Engineer: The target is a transglycosylase SLT domain-containing protein from Cyanophyceae.

Target sequence: MLLPLPRAARHLLPGACVVLGLTAGGGSPAAFANESSQATVLAAIREVWPQEHHDSAIRLAKLESGLSPTARGCAGACLGLFQIHYSANRRMLAAMGIDRPERLLDPVVNSAVAYEMFRQSGWRPWGGKP

Starting minibinder: MLDLTEERLGNLLRAQFTHRGRNYEGLIRKTSAGTYRVALFVTIDGVTEIAPPVEIDDYDEAYAYMERQLEATMEALDR

The two are predicted to dock like this:
């Protein structure tokens, strides 16, 4: 049995336990690094959105929410990173398995919904390209 | 033995589990090149750690990679 990704230092001290390479079968855990809250939000956007749209998506999330995954606007009707209006999008959200507005406060969920809106309508839901 | 909760969010697969208060998460997205990009996250006491993402040509290999890496990370942190 071999772990698919081979990158780990064999002799990491116990205090560096996120990066553990035990190579008796070859494979090692991926090297995890501690990230700030903002970096975690940016990573969620970058992993959900394709690279050619990263700069625009990040700029939009900054404009809409200040990169706050818990932001609420429009008197509470617009939620999260991309300020998605739950009721206006309820049919699409249900098709994506999102049945509660609180799901939109999860940065991965919010980013994925925003990308689907973008795939369908471009930047029009947010008034144009950010 | 991972009890992954999976959901599809458009073209994104999200799989996650919680073990001893830590959240382990993998994201798999099909790229425009037809490969599968795998990103891994572990959240410990509200602080998220992120592994460099990888691209893998085959979906079943991408999923197996995600599962093995999350399991190996869990076992390492349990020590």
């Amino acid at each position: 049995m071999l772990l698919p990704l081979p990158r780990a230092a064999r002799h990491l001290l116990p205090g560096a336990c996120v990066v553990l390479g035990l190579t008796a079968g070859g494979g090692s855990p991926a090297a995890f690094a501690n990230e700030s809250s903002q970096a975690t939000v940016l990573a969620a956007i970058r992993e959900v959105w394709p690279q050619e749209h990263h700069d625009s998506a990040i700029r939009l999330a900054k404009l809409e929410s200040g990169l706050s995954p818990t932001a609420r606007g429009c008197a509470g009707a617009c939620l999260g990173l991309f300020q998605i209006h739950y009721s206006a999008n309820r049919r699409m959200l249900a098709a994506m398995g999102i049945d509660r507005p609180e799901r939109l406060l999860d940065p991965v969920v919010n980013s994925a919904v925003a990308y689907e809106m973008f795939r369908q309508s471009g930047w029009r839901p947010w008034g144009g390209k950010p | 033995m991972l009890d992954l909760t999976e959901e599809r969010l458009g073209n994104l697969l999200r799989a996650q589990f919680t073990h001893r208060g830590r959240n382990y998460e993998g994201l798999i997205r099909k790229t425009s090149a037809g490969t599968y990009r795998v990103a891994l996250f572990v959240t410990i006491d509200g602080v998220t750690e992120i592994a460099p993402p990888v691209e893998i040509d085959d979906y079943d290999e991408a999923y197996a990679y995600m599962e093995r890496q999350l399991e190996a990370t869990m076992e390492a942190l349990d020590r």

Analyst: All structures and binding outcomes here are computed predictions, not measurements.

Engineer: What happens with leucine in place of the binder's Ile50, glutamate in place of Val54 and asparagine in place of Tyr65?

Analyst: Predicted binding is reduced. Strand residue 50 gains target Ala43 but loses its backbone hydrogen bond to target Ala33, possibly a useful anchor. The starting design remains the incumbent.

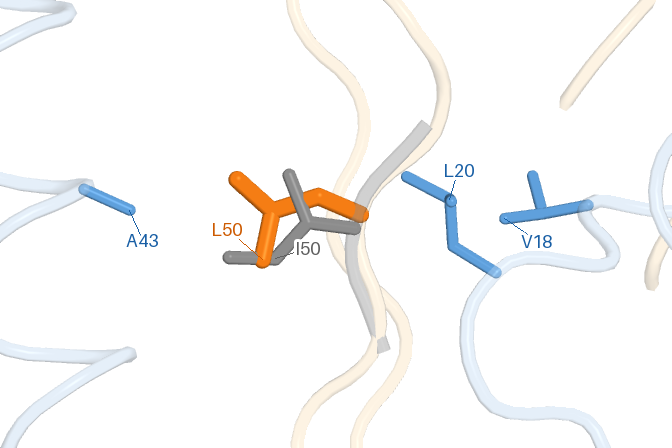
Leucine in place of Ile50 near target Ala43, with old side chains gray, new ones orange and target residues blue. Only one of the repeated predictions is pictured each time, with dashes for its possible hydrogen bonds; the text counts only contacts that most of the models share.

Engineer: And leucine in place of Phe41, isoleucine in place of Arg68 and methionine in place of Gln69?

Analyst: That variant is predicted to be strongly deleterious. Strand position 41 leaves target Ala43, and helix position 69 gives up hydrogen bonds to the target backbone, which methionine's side chain cannot donate.

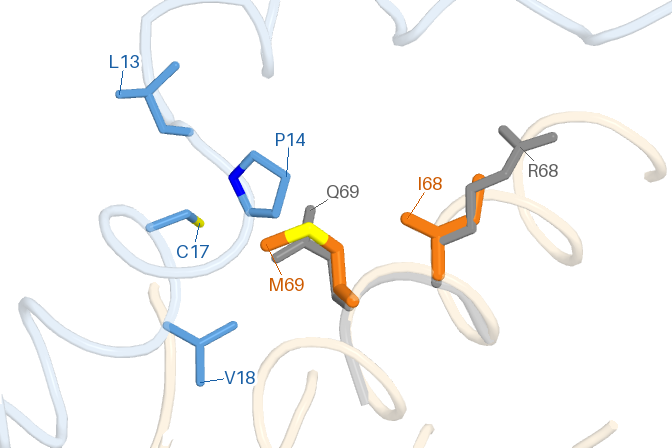
Methionine in place of Gln69 and isoleucine in place of Arg68, with target Pro14 and Cys17.

Engineer: Alanine in place of Leu27, phenylalanine in place of Leu40 and arginine in place of Ala76?

Analyst: Predicted binding is greatly reduced, with no reliable pose. Strand residues Leu27 and Leu40 normally meet target Val108 and Phe32, respectively, so resizing them may spoil the fit.

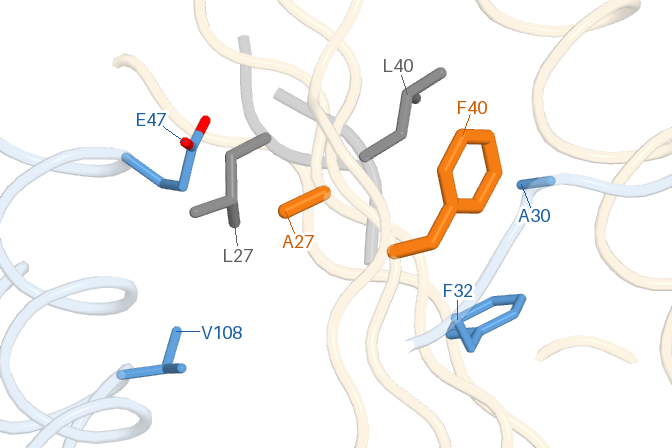
Phenylalanine in place of Leu40 and alanine in place of Leu27, with target Phe32 and Val108.

Engineer: What about methionine in place of Leu27 and phenylalanine in place of Tyr65?

Analyst: The pair is predicted to be deleterious. Met27 keeps target Val108 and reaches Glu47, but the binder shifts, and its Pro53 and Gln69 lose packing.

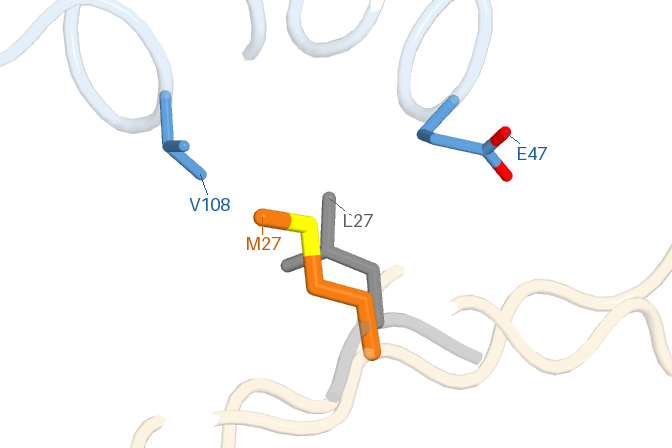
Methionine in place of Leu27, with target Glu47 and Val108.

Engineer: Asparagine in place of Ala39 and phenylalanine in place of Ala72?

Analyst: Predicted binding is sharply reduced, and the binder's placement becomes uncertain. These alanines sit against target Glu47 and Pro29, where larger side chains may not fit.

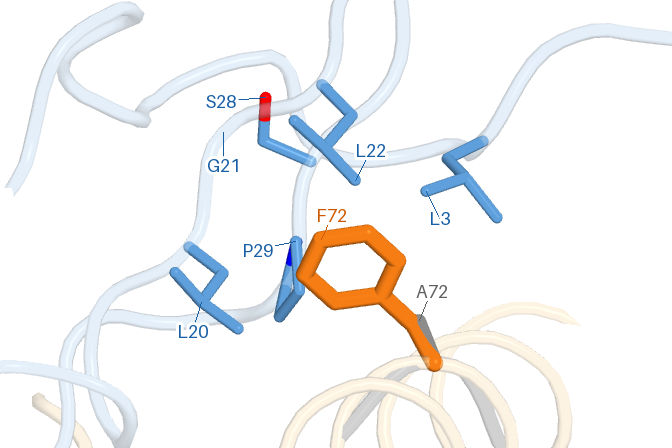
Phenylalanine in place of Ala72, overlaid on the earlier pose, with target Ser28 and Pro29.

Engineer: How about tyrosine in place of Glu49 and arginine in place of Ala76?

Analyst: Predicted binding is improved, making this the incumbent. Strand position 49 keeps target Phe32, Ala33 and Asn34, which an aromatic ring may cover better. Helix position 76 trades target Leu20 for Pro29. Either mutation could be responsible.

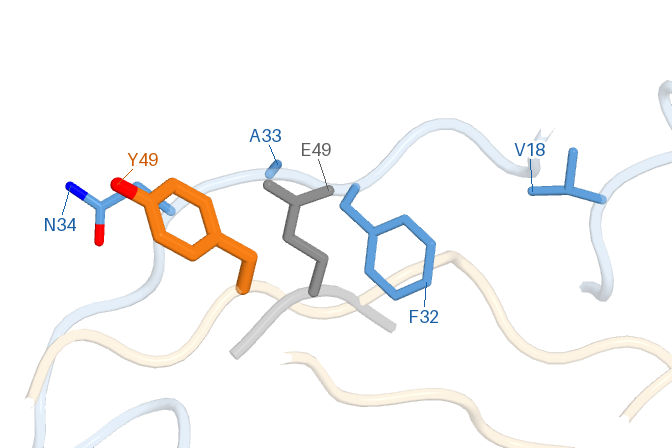
Tyrosine in place of Glu49, with target Phe32, Ala33 and Asn34.

Engineer: Glutamine in place of Glu7, phenylalanine in place of Gln16 and tyrosine in place of Ile50?

Analyst: Together they are predicted to be beneficial, and all carry forward. Tyr50 keeps the backbone bond to target Ala33, lies against Ala43 and hydrogen-bonds to Glu47. Position 7 exchanges a salt bridge with target Arg103 for contact with Met96, which the binder's Phe16 also grazes. The added packing may outweigh the lost charge pairing.

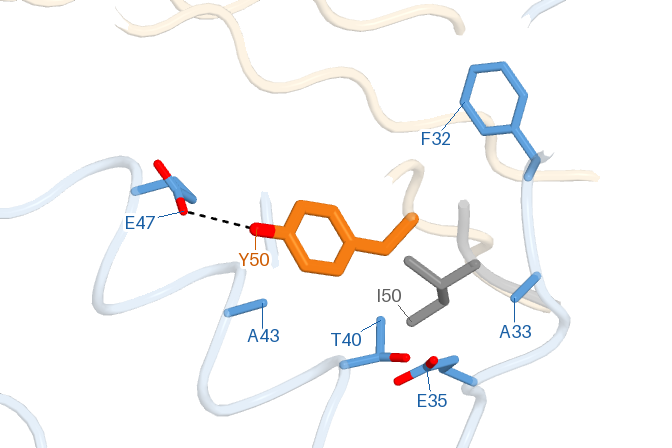
Tyrosine in place of Ile50, with target Ala33, Ala43 and Glu47.

Engineer: And arginine in place of Ala51 with glutamate in place of Ala72?

Analyst: Predicted binding is greatly reduced. Position 72 leaves target Pro29, and binder positions 40, 42 and 51 all lose target Phe32, suggesting that a hydrophobic cluster comes apart.

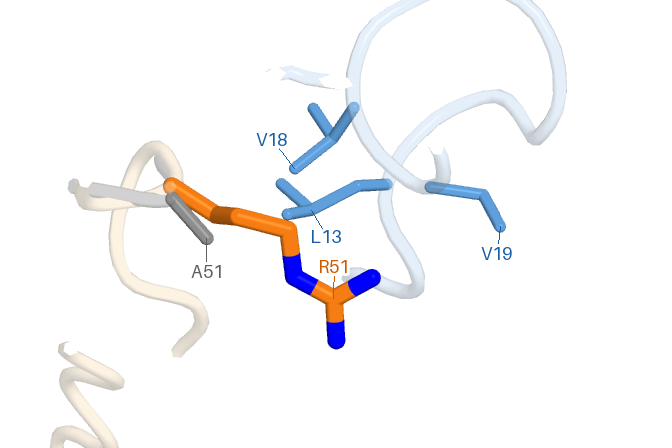
Arginine in place of Ala51, with target Leu13, Val18 and Val19.

Engineer: Proline in place of Ser32 and serine in place of Ala39?

Analyst: This is predicted to be strongly deleterious, leaving no dependable pose. Strand position 39, against target Glu47, may tolerate polar groups poorly. Binder Ser32 has no lasting target contact, though proline could distort its loop.

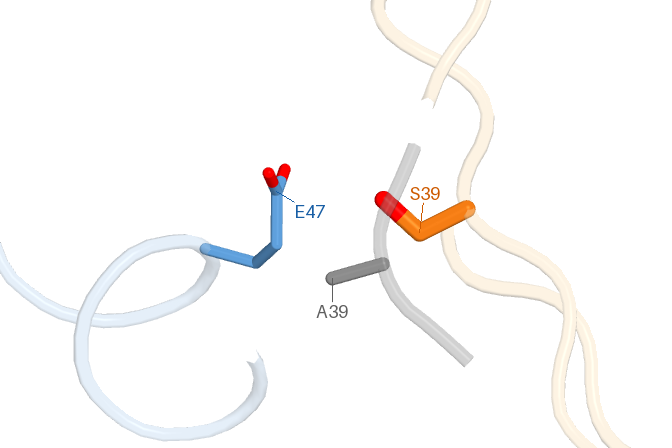
Serine in place of Ala39, with target Glu47.

Engineer: What of valine in place of Leu9 and isoleucine in place of Arg76?

Analyst: Predicted binding is sharply reduced, with no trustworthy pose. Strand residue Leu9 spans target Ala112, Tyr115 and Glu116, whereas Arg76 only brushes target Pro29. Valine's shorter reach is a plausible cause, though not isolated.

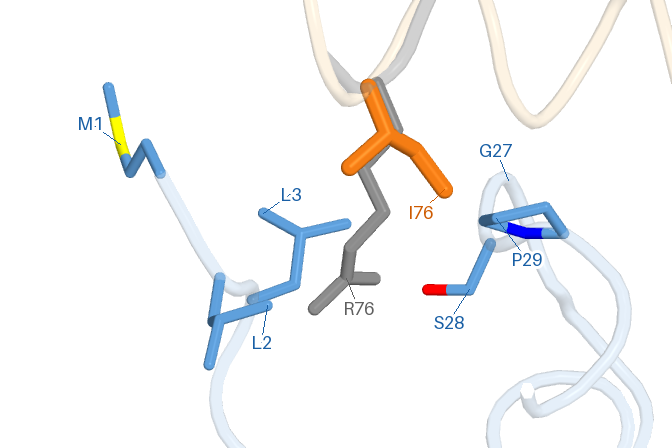
Isoleucine in place of Arg76, overlaid on the earlier pose, with target Ser28 and Pro29.

Engineer: Leucine in place of Arg14, asparagine in place of Glu25, glutamate in place of Lys30 and arginine in place of Ala51?

Analyst: Predicted binding is improved, and this variant becomes the incumbent. Leu14 removes a positive charge near target Arg103, while Asn25 replaces an acid and hydrogen-bonds to target Asp106, so both strand mutations may ease repulsion. Glu30 makes no stable contact. Arg51 rests on target Ala31 and Phe32, so it can be accommodated despite its earlier showing alongside Glu72.

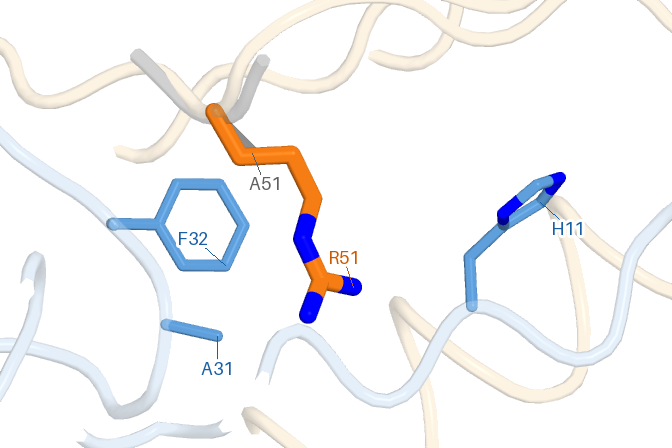
Arginine in place of Ala51, with target Ala31 and Phe32.

Engineer: Phenylalanine in place of Tyr50, alanine in place of Pro52 and lysine in place of Glu61?

Analyst: Predicted binding is essentially unchanged, so the incumbent stays. Phe50 retains the backbone bond to target Ala33 and contact with Ala43, suggesting the hydroxyl is dispensable. Helix position 61 loses target Pro6 without evident cost.

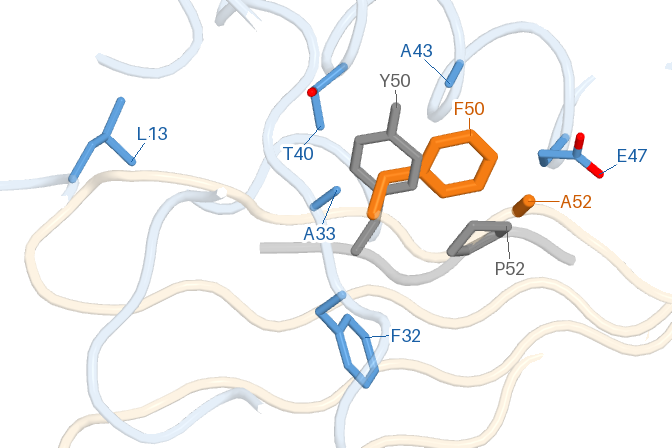
Phenylalanine in place of Tyr50 and alanine in place of Pro52, with target Ala33 and Ala43.

Engineer: How about arginine in place of Gly10, tyrosine in place of Phe16, methionine in place of Arg29 and leucine in place of Phe41?

Analyst: The set is predicted to be strongly deleterious, and no convincing pose emerges. Phe41 covers target Ala43, Ala44, Glu47 and Val108, which leucine may fail to bridge. Arg29's hydrogen bond to the target backbone is also at stake, so the cause is unresolved.

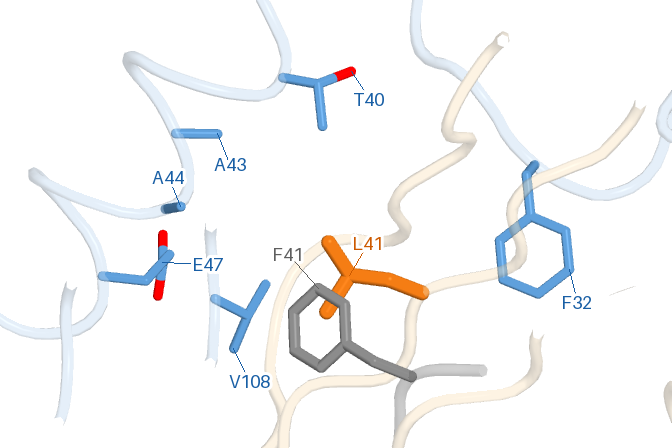
Leucine in place of Phe41, with target Ala43, Ala44, Glu47 and Val108.

Engineer: Histidine in place of Asn25 and alanine in place of Arg76?

Analyst: They are predicted to be neutral and are not kept. His25 holds target Val108 but loses the bond to Asp106, and Ala76 leaves target Ala30. A bond from binder Thr43 to target Asp106 may compensate.

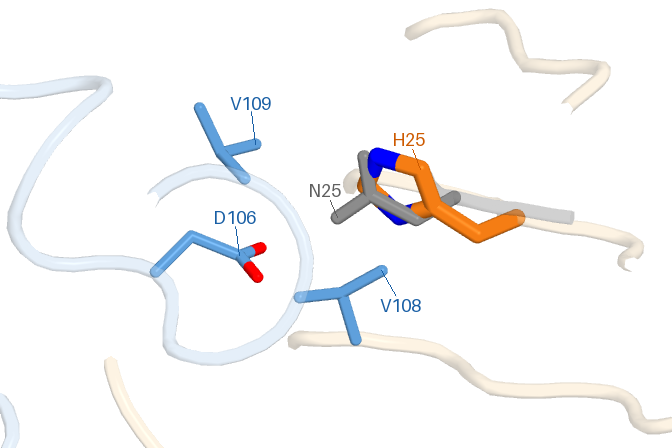
Histidine in place of Asn25, with target Asp106 and Val108.

Engineer: And asparagine in place of Leu9 with proline in place of Val47?

Analyst: Predicted binding is greatly reduced. Asn9 hydrogen-bonds to target Ala112's backbone but puts a polar amide where leucine packed. Pro47 has no stable target contact, yet could distort its strand.

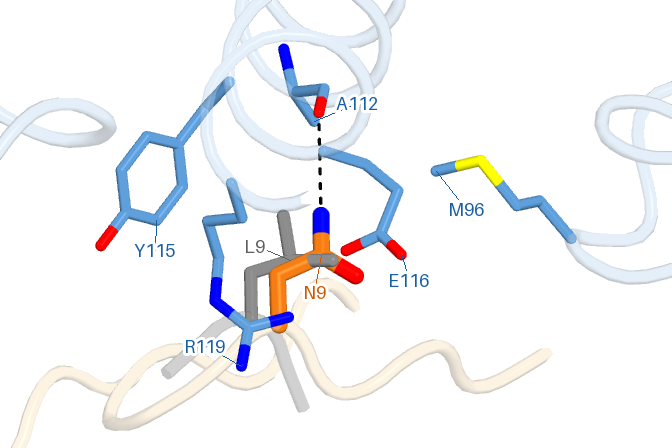
Asparagine in place of Leu9, with target Ala112, Tyr115 and Glu116.

Engineer: Lysine in place of Tyr50, and tyrosine in place of both Pro53 and Arg76?

Analyst: Predicted binding is about unchanged, and the incumbent stands. Lys50 preserves the backbone bond to target Ala33, which needs no ring. Tyr53 only skims target Glu47, and Tyr76 reaches target Gly21 and Leu22 without net benefit.

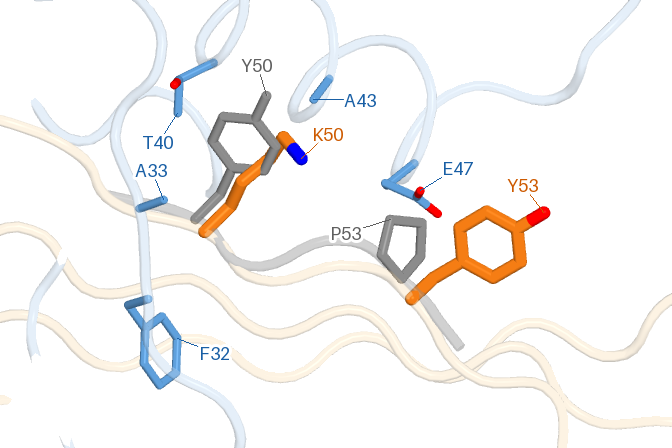
Lysine in place of Tyr50 and tyrosine in place of Pro53, with target Ala33 and Glu47.

Engineer: Which design is best overall?

Analyst: The incumbent, whose predicted binding is greatly improved over the start. It carries Gln7, Leu14, Phe16, Asn25, Glu30, Tyr49, Tyr50, Arg51 and Arg76.

Final sequence: MLDLTEQRLGNLLLAFFTHRGRNYNGLIRETSAGTYRVALFVTIDGVTYYRPPVEIDDYDEAYAYMERQLEATMERLDR

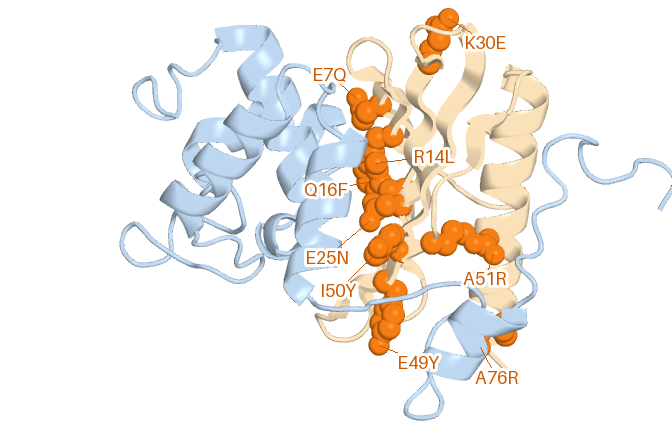
The final complex, with the target pale blue, the binder pale orange and mutated side chains as orange spheres.

Engineer: What does this target want from a binder?

Analyst: The predictions favor a hydrophobic sheet face against the target's helices: leucines at binder positions 9 and 27, a small alanine at 39 and an aromatic ring at 41. They also favor binder Leu40, Val42 and residue 51 gathered around target Phe32, a backbone bond from position 50 to target Ala33, and uncharged partners near target Arg103 and Asp106. Binder positions 50 and 76 accept several side chains.

They disfavor shorter or polar residues at 9, leucine at 41, polar groups at 39, and bulk or charge at 72. Because every variant combines mutations, each of these preferences remains an inference.